# Fitting a minibinder to an AlpA family regulator

The target is an AlpA family transcriptional regulator from Rhodobacterales, or possibly one domain of it. Its binding site includes a helical face bearing Arg41, Pro42, Tyr45, Glu46, Met48 and Ala49. Nearby lie helical Thr30, the strand residues Lys58, Ser63 and Ser64, and the loop residues Arg29, Arg55 and Lys62.

Target sequence: MTALTNSTAIPAEPPKFSPAALVPNALLRTPDVCAVTGMARPTLYEAMAKGIFPRPIKLGEKSSAWGAAEVNMWCAYRLAGKTEDQLKTLVIELTEARKHCA

Starting binder, 88 residues: AEREVRALMRRYGLELPGPFEDAAELYASLSRALRRARISRRTFRRIFRQGERLWAEFGMDEDDREALLEMMLARWLRAQRRRRRAAR

Computed backbone of the complex, before any changes:
Amino acid sequence: MTALTNSTAIPAEPPKFSPAALVPNALLRTPDVCAVTGMARPTLYEAMAKGIFPRPIKLGEKSSAWGAAEVNMWCAYRLAGKTEDQLKTLVIELTEARKHCA
Amino acid sequence: AEREVRALMRRYGLELPGPFEDAAELYASLSRALRRARISRRTFRRIFRQGERLWAEFGMDEDDREALLEMMLARWLRAQRRRRRAAR
């Protein structure tokens, strides 16, 4: 007897996963970055201040974003257990790569 | 606006070292300065509201500012409760 996959009632809590994070060239706003990285907003801002997470680009006077590819690369480094010094180097490389897209 | 936030904080015996290059540095410094602050909740909110113009100059989103206020206030309140328990 094959057990059919029952749709469990979807929890009221939405998934932490943002669909925009699956698009490599997408620009992610803070909520998406927090969902993808697992960092709360204060942790994200502290990481940027320490230089272990890239600073956003400005989309306008009052809005900022990150590239999905940058965020995904950062997550890969964290999963691989990279040190803070290695993360700082990654941030420098990601920031420099932005210049070459022009 | 940085001068104004710093001047306000000095009135309550708090320092806000700078200069700041972006919103993340401001957040980290402000969070650190307020963590141990023996000030009223009203003063806490006043300092944060004074800094909102500086945050906007650094391009911080409105939703981020509101979320960070709530989290910083909650953390500050928890620190006050721990201080009271430890004083027993």

Every structure and outcome here is a computational prediction, not an experimental measurement. Each design is compared with the parent sequence, meaning the best one so far. Edits always refer to the binder.

## The loop facing target Arg55

Q: Binder Asp22 rests against target Arg55 and forms a salt bridge with it. What does Asp22Val do?

A: It is predicted to impair binding, and no reliable complex emerges. Valine is branched and nonpolar, probably a poor partner for an arginine.

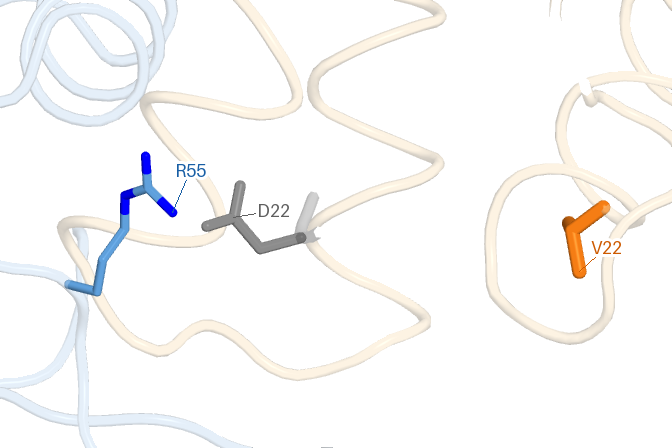
Asp22Val overlaid on the parent pose near target Arg55, with the old side chain gray, the new one orange and target residues blue. Throughout, dashed lines are the polar contacts of just the one model drawn; the text goes by what most predictions agree on, which may be fewer bonds.

Q: What about Asp22Gly, which removes that side chain altogether?

A: This design is predicted to bind more weakly, with its placement uncertain. Glycine offers the arginine no side chain and may loosen the loop.

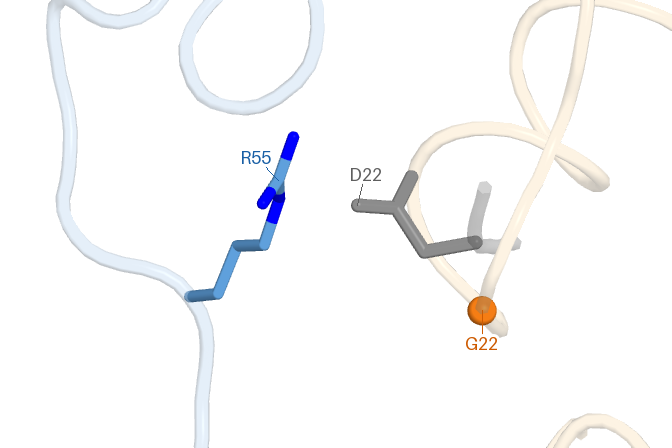
Asp22Gly near target Arg55.

## Helices 2 and 4

Q: Ala28, in binder helix 2, only grazes target Ala49. How does Ala28Val fare?

A: It is predicted to bind far more tightly and becomes the parent sequence. Val28 lies against target Glu46, suggesting that its extra methyl groups fill a gap. Binder Tyr27 loses touch with Glu46, while binder Glu62 gains packing and a backbone hydrogen bond with target Lys62.

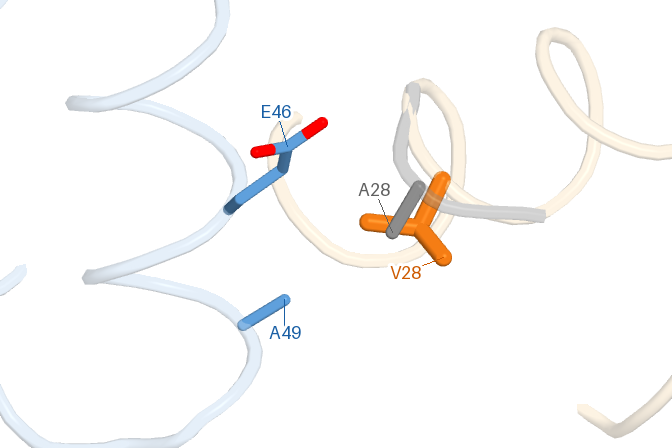
Ala28Val beside target Glu46 and Ala49.

Q: Binder Leu68, in helix 4, sits on target Arg41, Pro42 and Tyr45, while Glu2 and Trp55 make no lasting contact. What follows from Glu2Ala/Trp55Met/Leu68Phe?

A: The trio is predicted to be very damaging, leaving no dependable pose. Phenylalanine may crowd the interface, but this design cannot separate the edits.

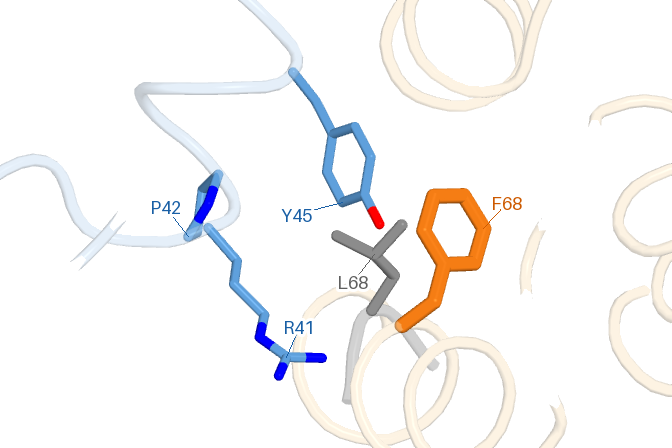
Leu68Phe with target Arg41, Pro42 and Tyr45.

Q: Binder Glu62 touches target Lys62, and their backbones share a hydrogen bond. What happens with Glu62Leu?

A: Predicted binding is much weaker, and the binder cannot be placed with confidence. Leucine has the same backbone groups, so the loss may reflect glutamate's attraction to a positive neighborhood, or its favorable charge at the start of helix 4.

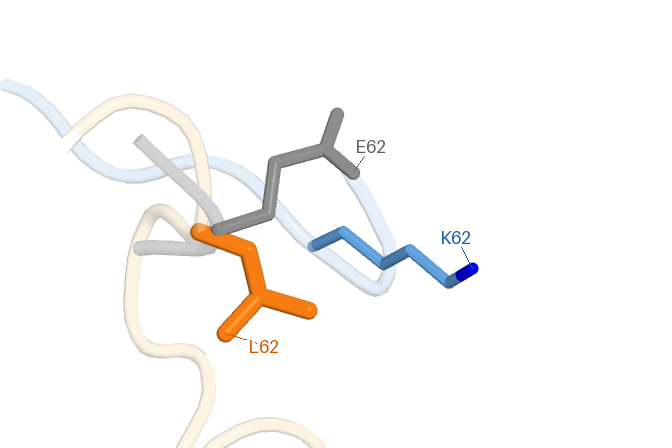
Glu62Leu overlaid on the parent pose beside target Lys62.

Q: Asp22Asn/Ala56Val/Leu68Ile changes the binder's salt bridge to target Arg55, a glancing contact with target Lys58 and Glu61, and the leucine over target Pro42. What is the result?

A: Binding is predicted to be severely impaired, with no trustworthy complex. Lost charge, added bulk or altered branching could each contribute.

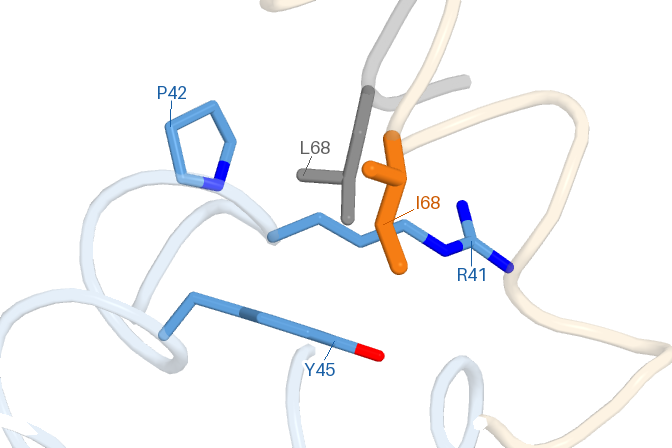
Leu68Ile overlaid on the parent pose with target Arg41, Pro42 and Tyr45.

## Around helix 2

Q: Binder Asp22 still pairs with target Arg55. How does Asp22Ser compare?

A: It is predicted to improve binding and is carried forward. Ser22 still touches Arg55, and binder Glu21 takes over the salt bridge. Binder Ala24 and Glu25 gain packing on target Tyr45 and Ala49 respectively, while binder Arg75 loses a salt bridge to target Glu46. A small polar side chain may shape this loop better than valine or glycine, although those were tried in an earlier parent sequence.

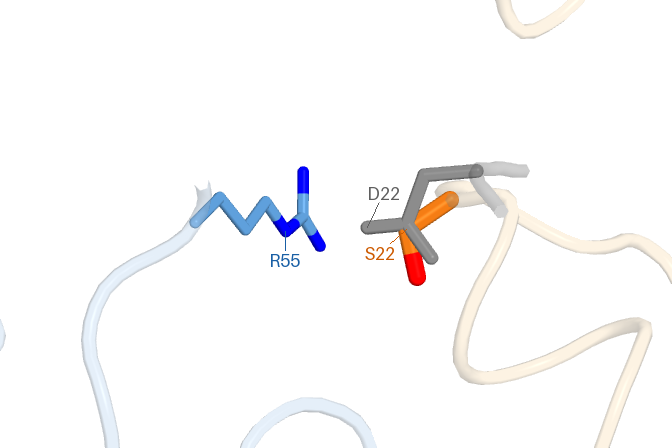
Asp22Ser beside target Arg55.

Q: Binder Ser29, Ser31 and Arg75 now have no persistent target contacts. What does Ser29Ala/Ser31Arg/Arg75Leu do?

A: It is predicted to bind far more weakly, without a credible pose. The contacts do not explain why.

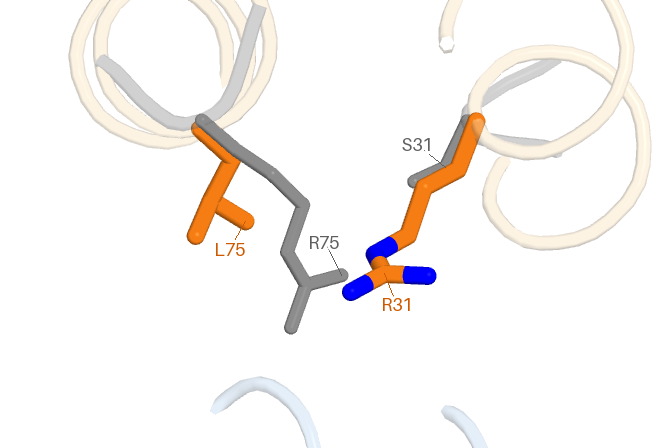
Ser31Arg and Arg75Leu overlaid on the parent pose, with no target residue close enough to draw.

Q: Binder Val28 now leans on target Glu46 and Ala49. What comes of reversing it with Val28Ala?

A: The reversal is predicted to impair binding. Alanine only brushes Ala49, supporting the idea that valine fills useful space.

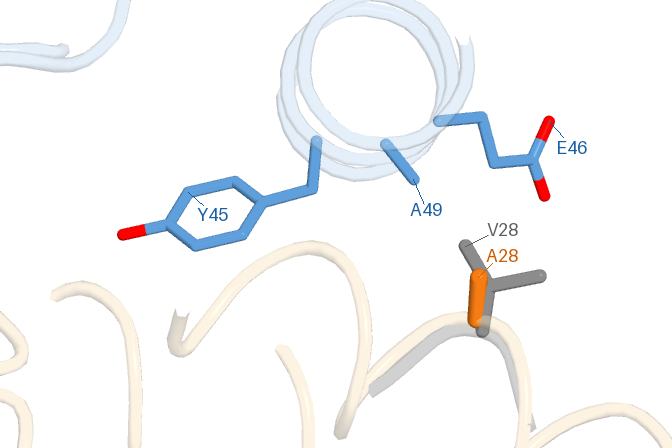
Val28Ala with target Tyr45, Glu46 and Ala49.

## Both loops and the face over target Tyr45

Q: Binder Ser22 touches target Arg55, Gly59 skims target Lys58, Glu61 and Ser64, and Leu68 covers target Pro42 and its neighbors. How does Ser22Gly/Gly59Thr/Leu68Ile fare?

A: It is predicted to be highly damaging, and the binding mode is unresolved. Threonine may strain a turn suited to glycine, but the other edits are suspects too, since both appeared in earlier setbacks.

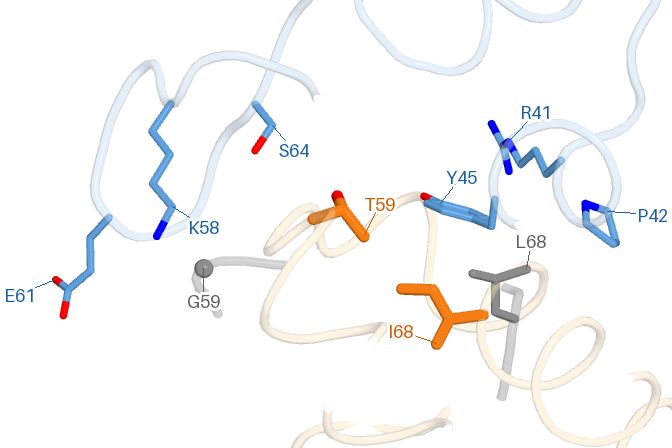
Leu68Ile and Gly59Thr with target Arg41, Pro42, Tyr45, Lys58, Glu61 and Ser64.

Q: Binder Asp63, early in helix 4, has no stable contact with the target. What is the effect of Asp63Leu?

A: Much weaker binding is predicted, with no convincing complex. Direct contacts offer no explanation, though aspartate often stabilizes the first turn of a helix.

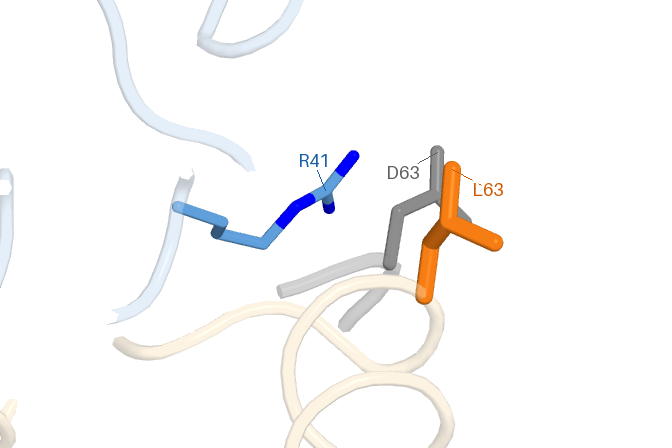
Asp63Leu overlaid on the parent pose near target Arg41.

Q: Binder Tyr27 lies against target Tyr45. What does Tyr27Ile change?

A: The edit is predicted to impair binding greatly, leaving the pose in doubt. A shorter, branched side chain probably cannot reproduce the broad contact of an aromatic ring.

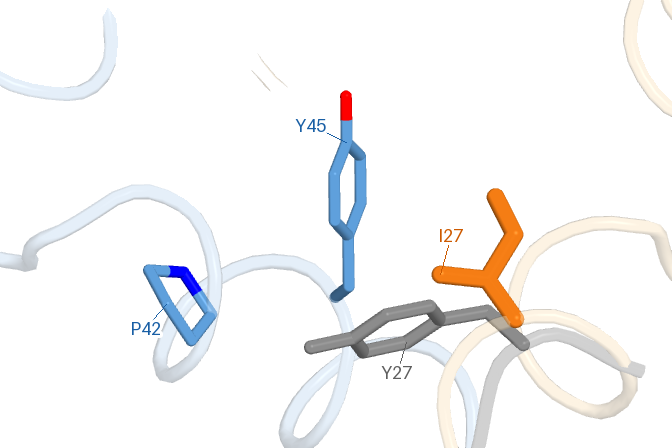
Tyr27Ile with target Pro42 and Tyr45.

Q: What about Asp63Ala, a smaller replacement for the binder aspartate that makes no lasting contact?

A: This design is predicted to bind far more weakly. Ala63 also stays clear of the target, but binder Asp61 loses a hydrogen bond to the backbone of target Ser64. Since both leucine and alanine do poorly, Asp63 may help organize the neighboring loop.

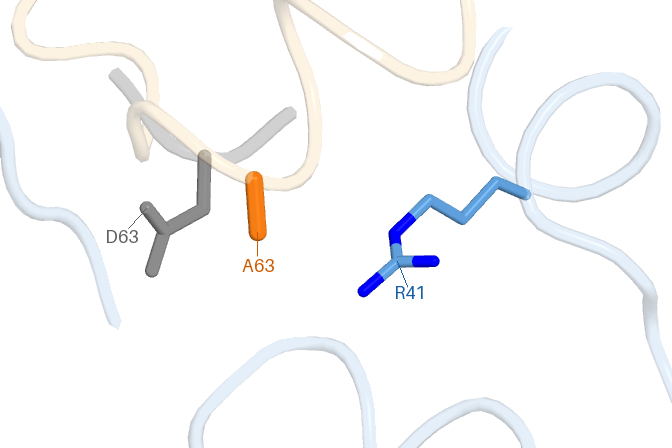
Asp63Ala near target Arg41.

Q: Binder Ala24 nestles against target Tyr45, Met48 and Ala49, Val28 meets target Glu46 and Ala49, and Gly59 skims the strand region. What follows from Ala24Trp/Val28Lys/Gly59Asp?

A: The set is predicted to be severely damaging, and no clear pose results. All three edits add size, and tryptophan seems especially hard to fit, but none is tested alone.

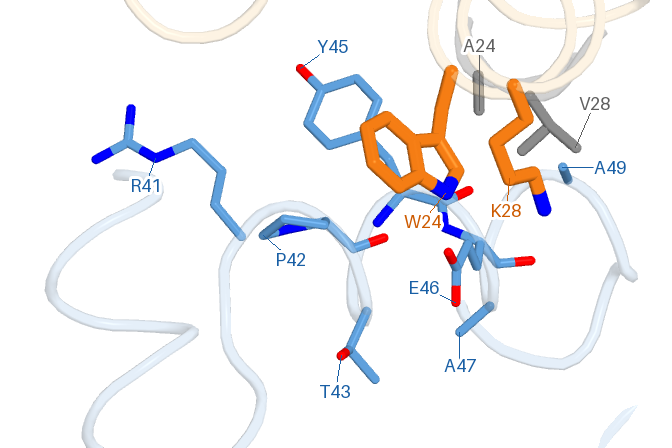
Ala24Trp and Val28Lys overlaid on the parent pose near target Arg41, Pro42, Tyr45, Glu46 and Ala49.

Q: Binder Glu21 holds target Arg55 through a salt bridge and a backbone hydrogen bond, Met60 touches target Tyr45, and Asp63 makes no regular contact. How does Glu21His/Met60Ile/Asp63Glu do?

A: Predicted binding drops sharply, and the complex is uncertain. Histidine presumably forfeits the salt bridge, though changes in shape at the other positions could also matter.

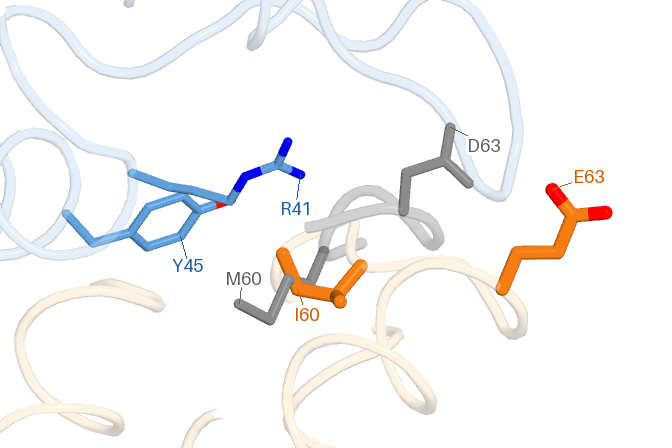
Met60Ile and Asp63Glu overlaid on the parent pose near target Arg41 and Tyr45.

Q: What does Leu68Phe do alone, at the binder's contact with target Arg41, Pro42 and Tyr45?

A: It is predicted to bind much more weakly, with no reliable placement. This edit is enough to cause a large loss, perhaps because a rigid ring fits poorly in space that suits leucine.

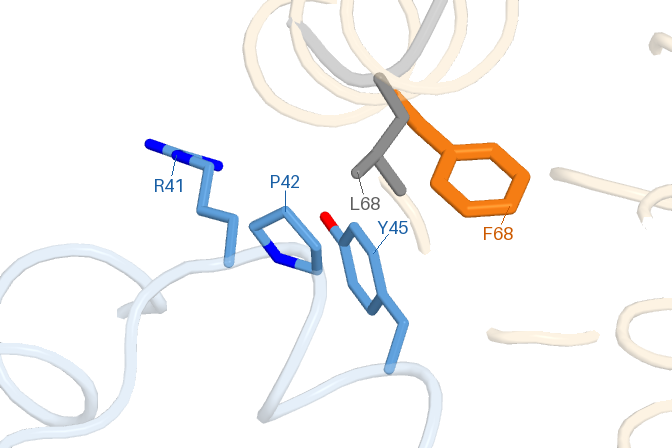
Leu68Phe beside target Arg41, Pro42 and Tyr45.

## The rim of the interface

Q: Binder Met71 rests on target Pro42, while Ser31 and Trp55 have no consistent target partners. What comes of Ser31Arg/Trp55Met/Met71Glu?

A: The combination is predicted to be advantageous and becomes the parent sequence. Arg31 lies against target Glu46 and forms a salt bridge with it. Glu71 only grazes Pro42, Met55 makes no lasting contact, and the backbone of binder Gly59 gains a hydrogen bond to target Lys58. The new charge pair is a plausible cause, but Ser31Arg is never isolated and also appeared in a much poorer design.

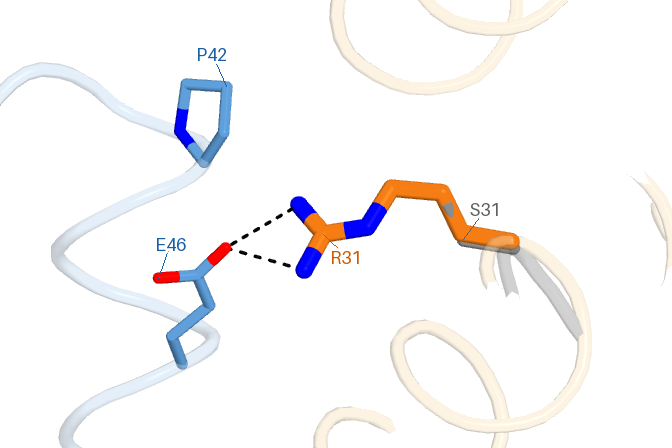
Ser31Arg with target Pro42 and Glu46.

Q: Binder Glu21 pairs with target Arg55, Met60 touches target Tyr45, and Ala67 touches target Arg41. What does Glu21Phe/Met60Ser/Ala67Glu bring?

A: It is predicted to impair binding heavily, and the binder shifts. Ser60 hydrogen-bonds to target Thr30 and the backbone of Ser64, and packs against Ser64 and Trp66. Glu67 still touches Arg41, and binder Leu54, Met55 and Glu57 find new contacts. However, Phe21 and Ser22 no longer hold target Arg55, and binder Ala24 leaves target Tyr45 and Met48. The gains apparently cannot offset those losses.

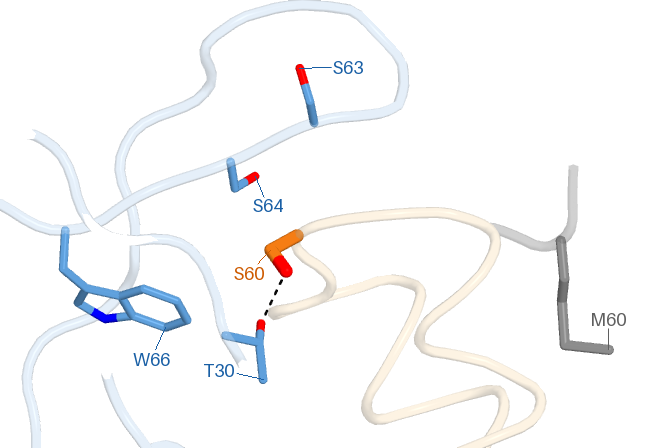
Met60Ser with target Thr30, Ser63, Ser64 and Trp66, with the old binder overlaid on the new pose.

Q: Binder Ser22 touches target Arg55, Glu25 touches target Ala49, and Arg31 pairs with target Glu46. How does Ser22Asn/Glu25Pro/Arg31Val fare?

A: Far weaker binding is predicted, without a dependable structure. Valine cannot form the salt bridge and proline may distort helix 2, but the edits' separate effects are unknown.

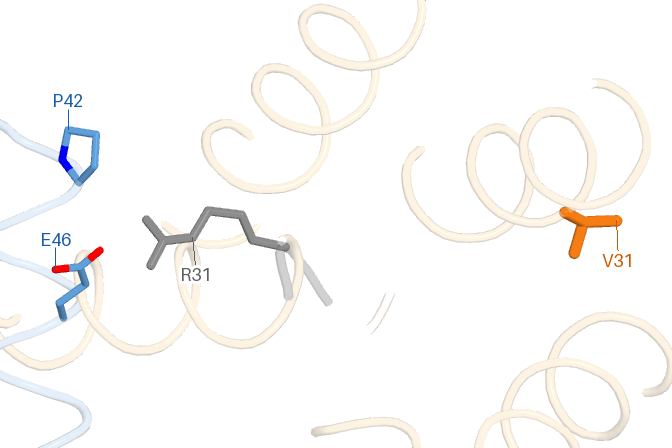
Arg31Val overlaid on the parent pose near target Pro42 and Glu46.

## What this target wants

The best design overall carries Asp22Ser/Ala28Val/Ser31Arg/Trp55Met/Met71Glu. It is predicted to bind far more tightly than the starting binder, and its interface is modelled with confidence.

Final sequence: AEREVRALMRRYGLELPGPFESAAELYVSLRRALRRARISRRTFRRIFRQGERLMAEFGMDEDDREALLEEMLARWLRAQRRRRRAAR

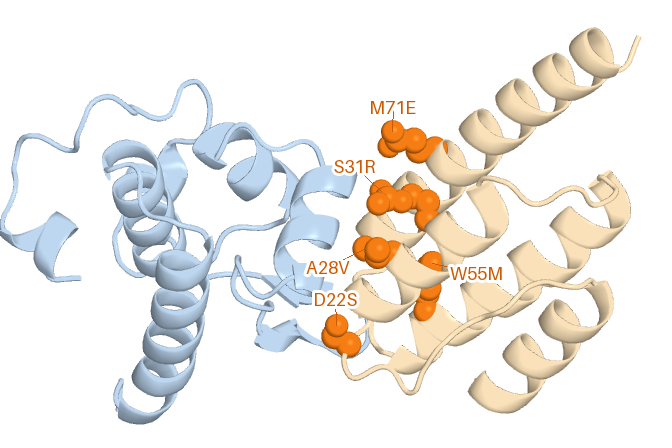
The final complex, with the target pale blue, the binder pale orange and side chains that differ from the start shown as orange spheres.

The predictions favor closely fitted packing on the target's helical face. Single edits support an aromatic binder Tyr27 against target Tyr45, Val28 against Glu46 and Ala49, and Leu68 over Arg41, Pro42 and Tyr45. Small Ala24, flexible Met60 and small Ala67 complete the binder's surface, though they were changed only in combinations.

Around that core, the models favor complementary charges: binder Glu21 with target Arg55, Arg31 with Glu46, Asp61 with Arg29, and Asp64 with Arg41. Binder Asp64 also hydrogen-bonds to target Thr30 and Tyr45. These pairings are seen in the structure but not tested individually. Single edits do favor small, polar serine at binder position 22 and the acidic Glu62 and Asp63, even though Asp63 has no lasting target contact.

The changes to avoid, according to the predictions, are valine or glycine at binder position 22, isoleucine at 27, alanine at 28, phenylalanine at 68, and nonpolar replacements at 62 or 63.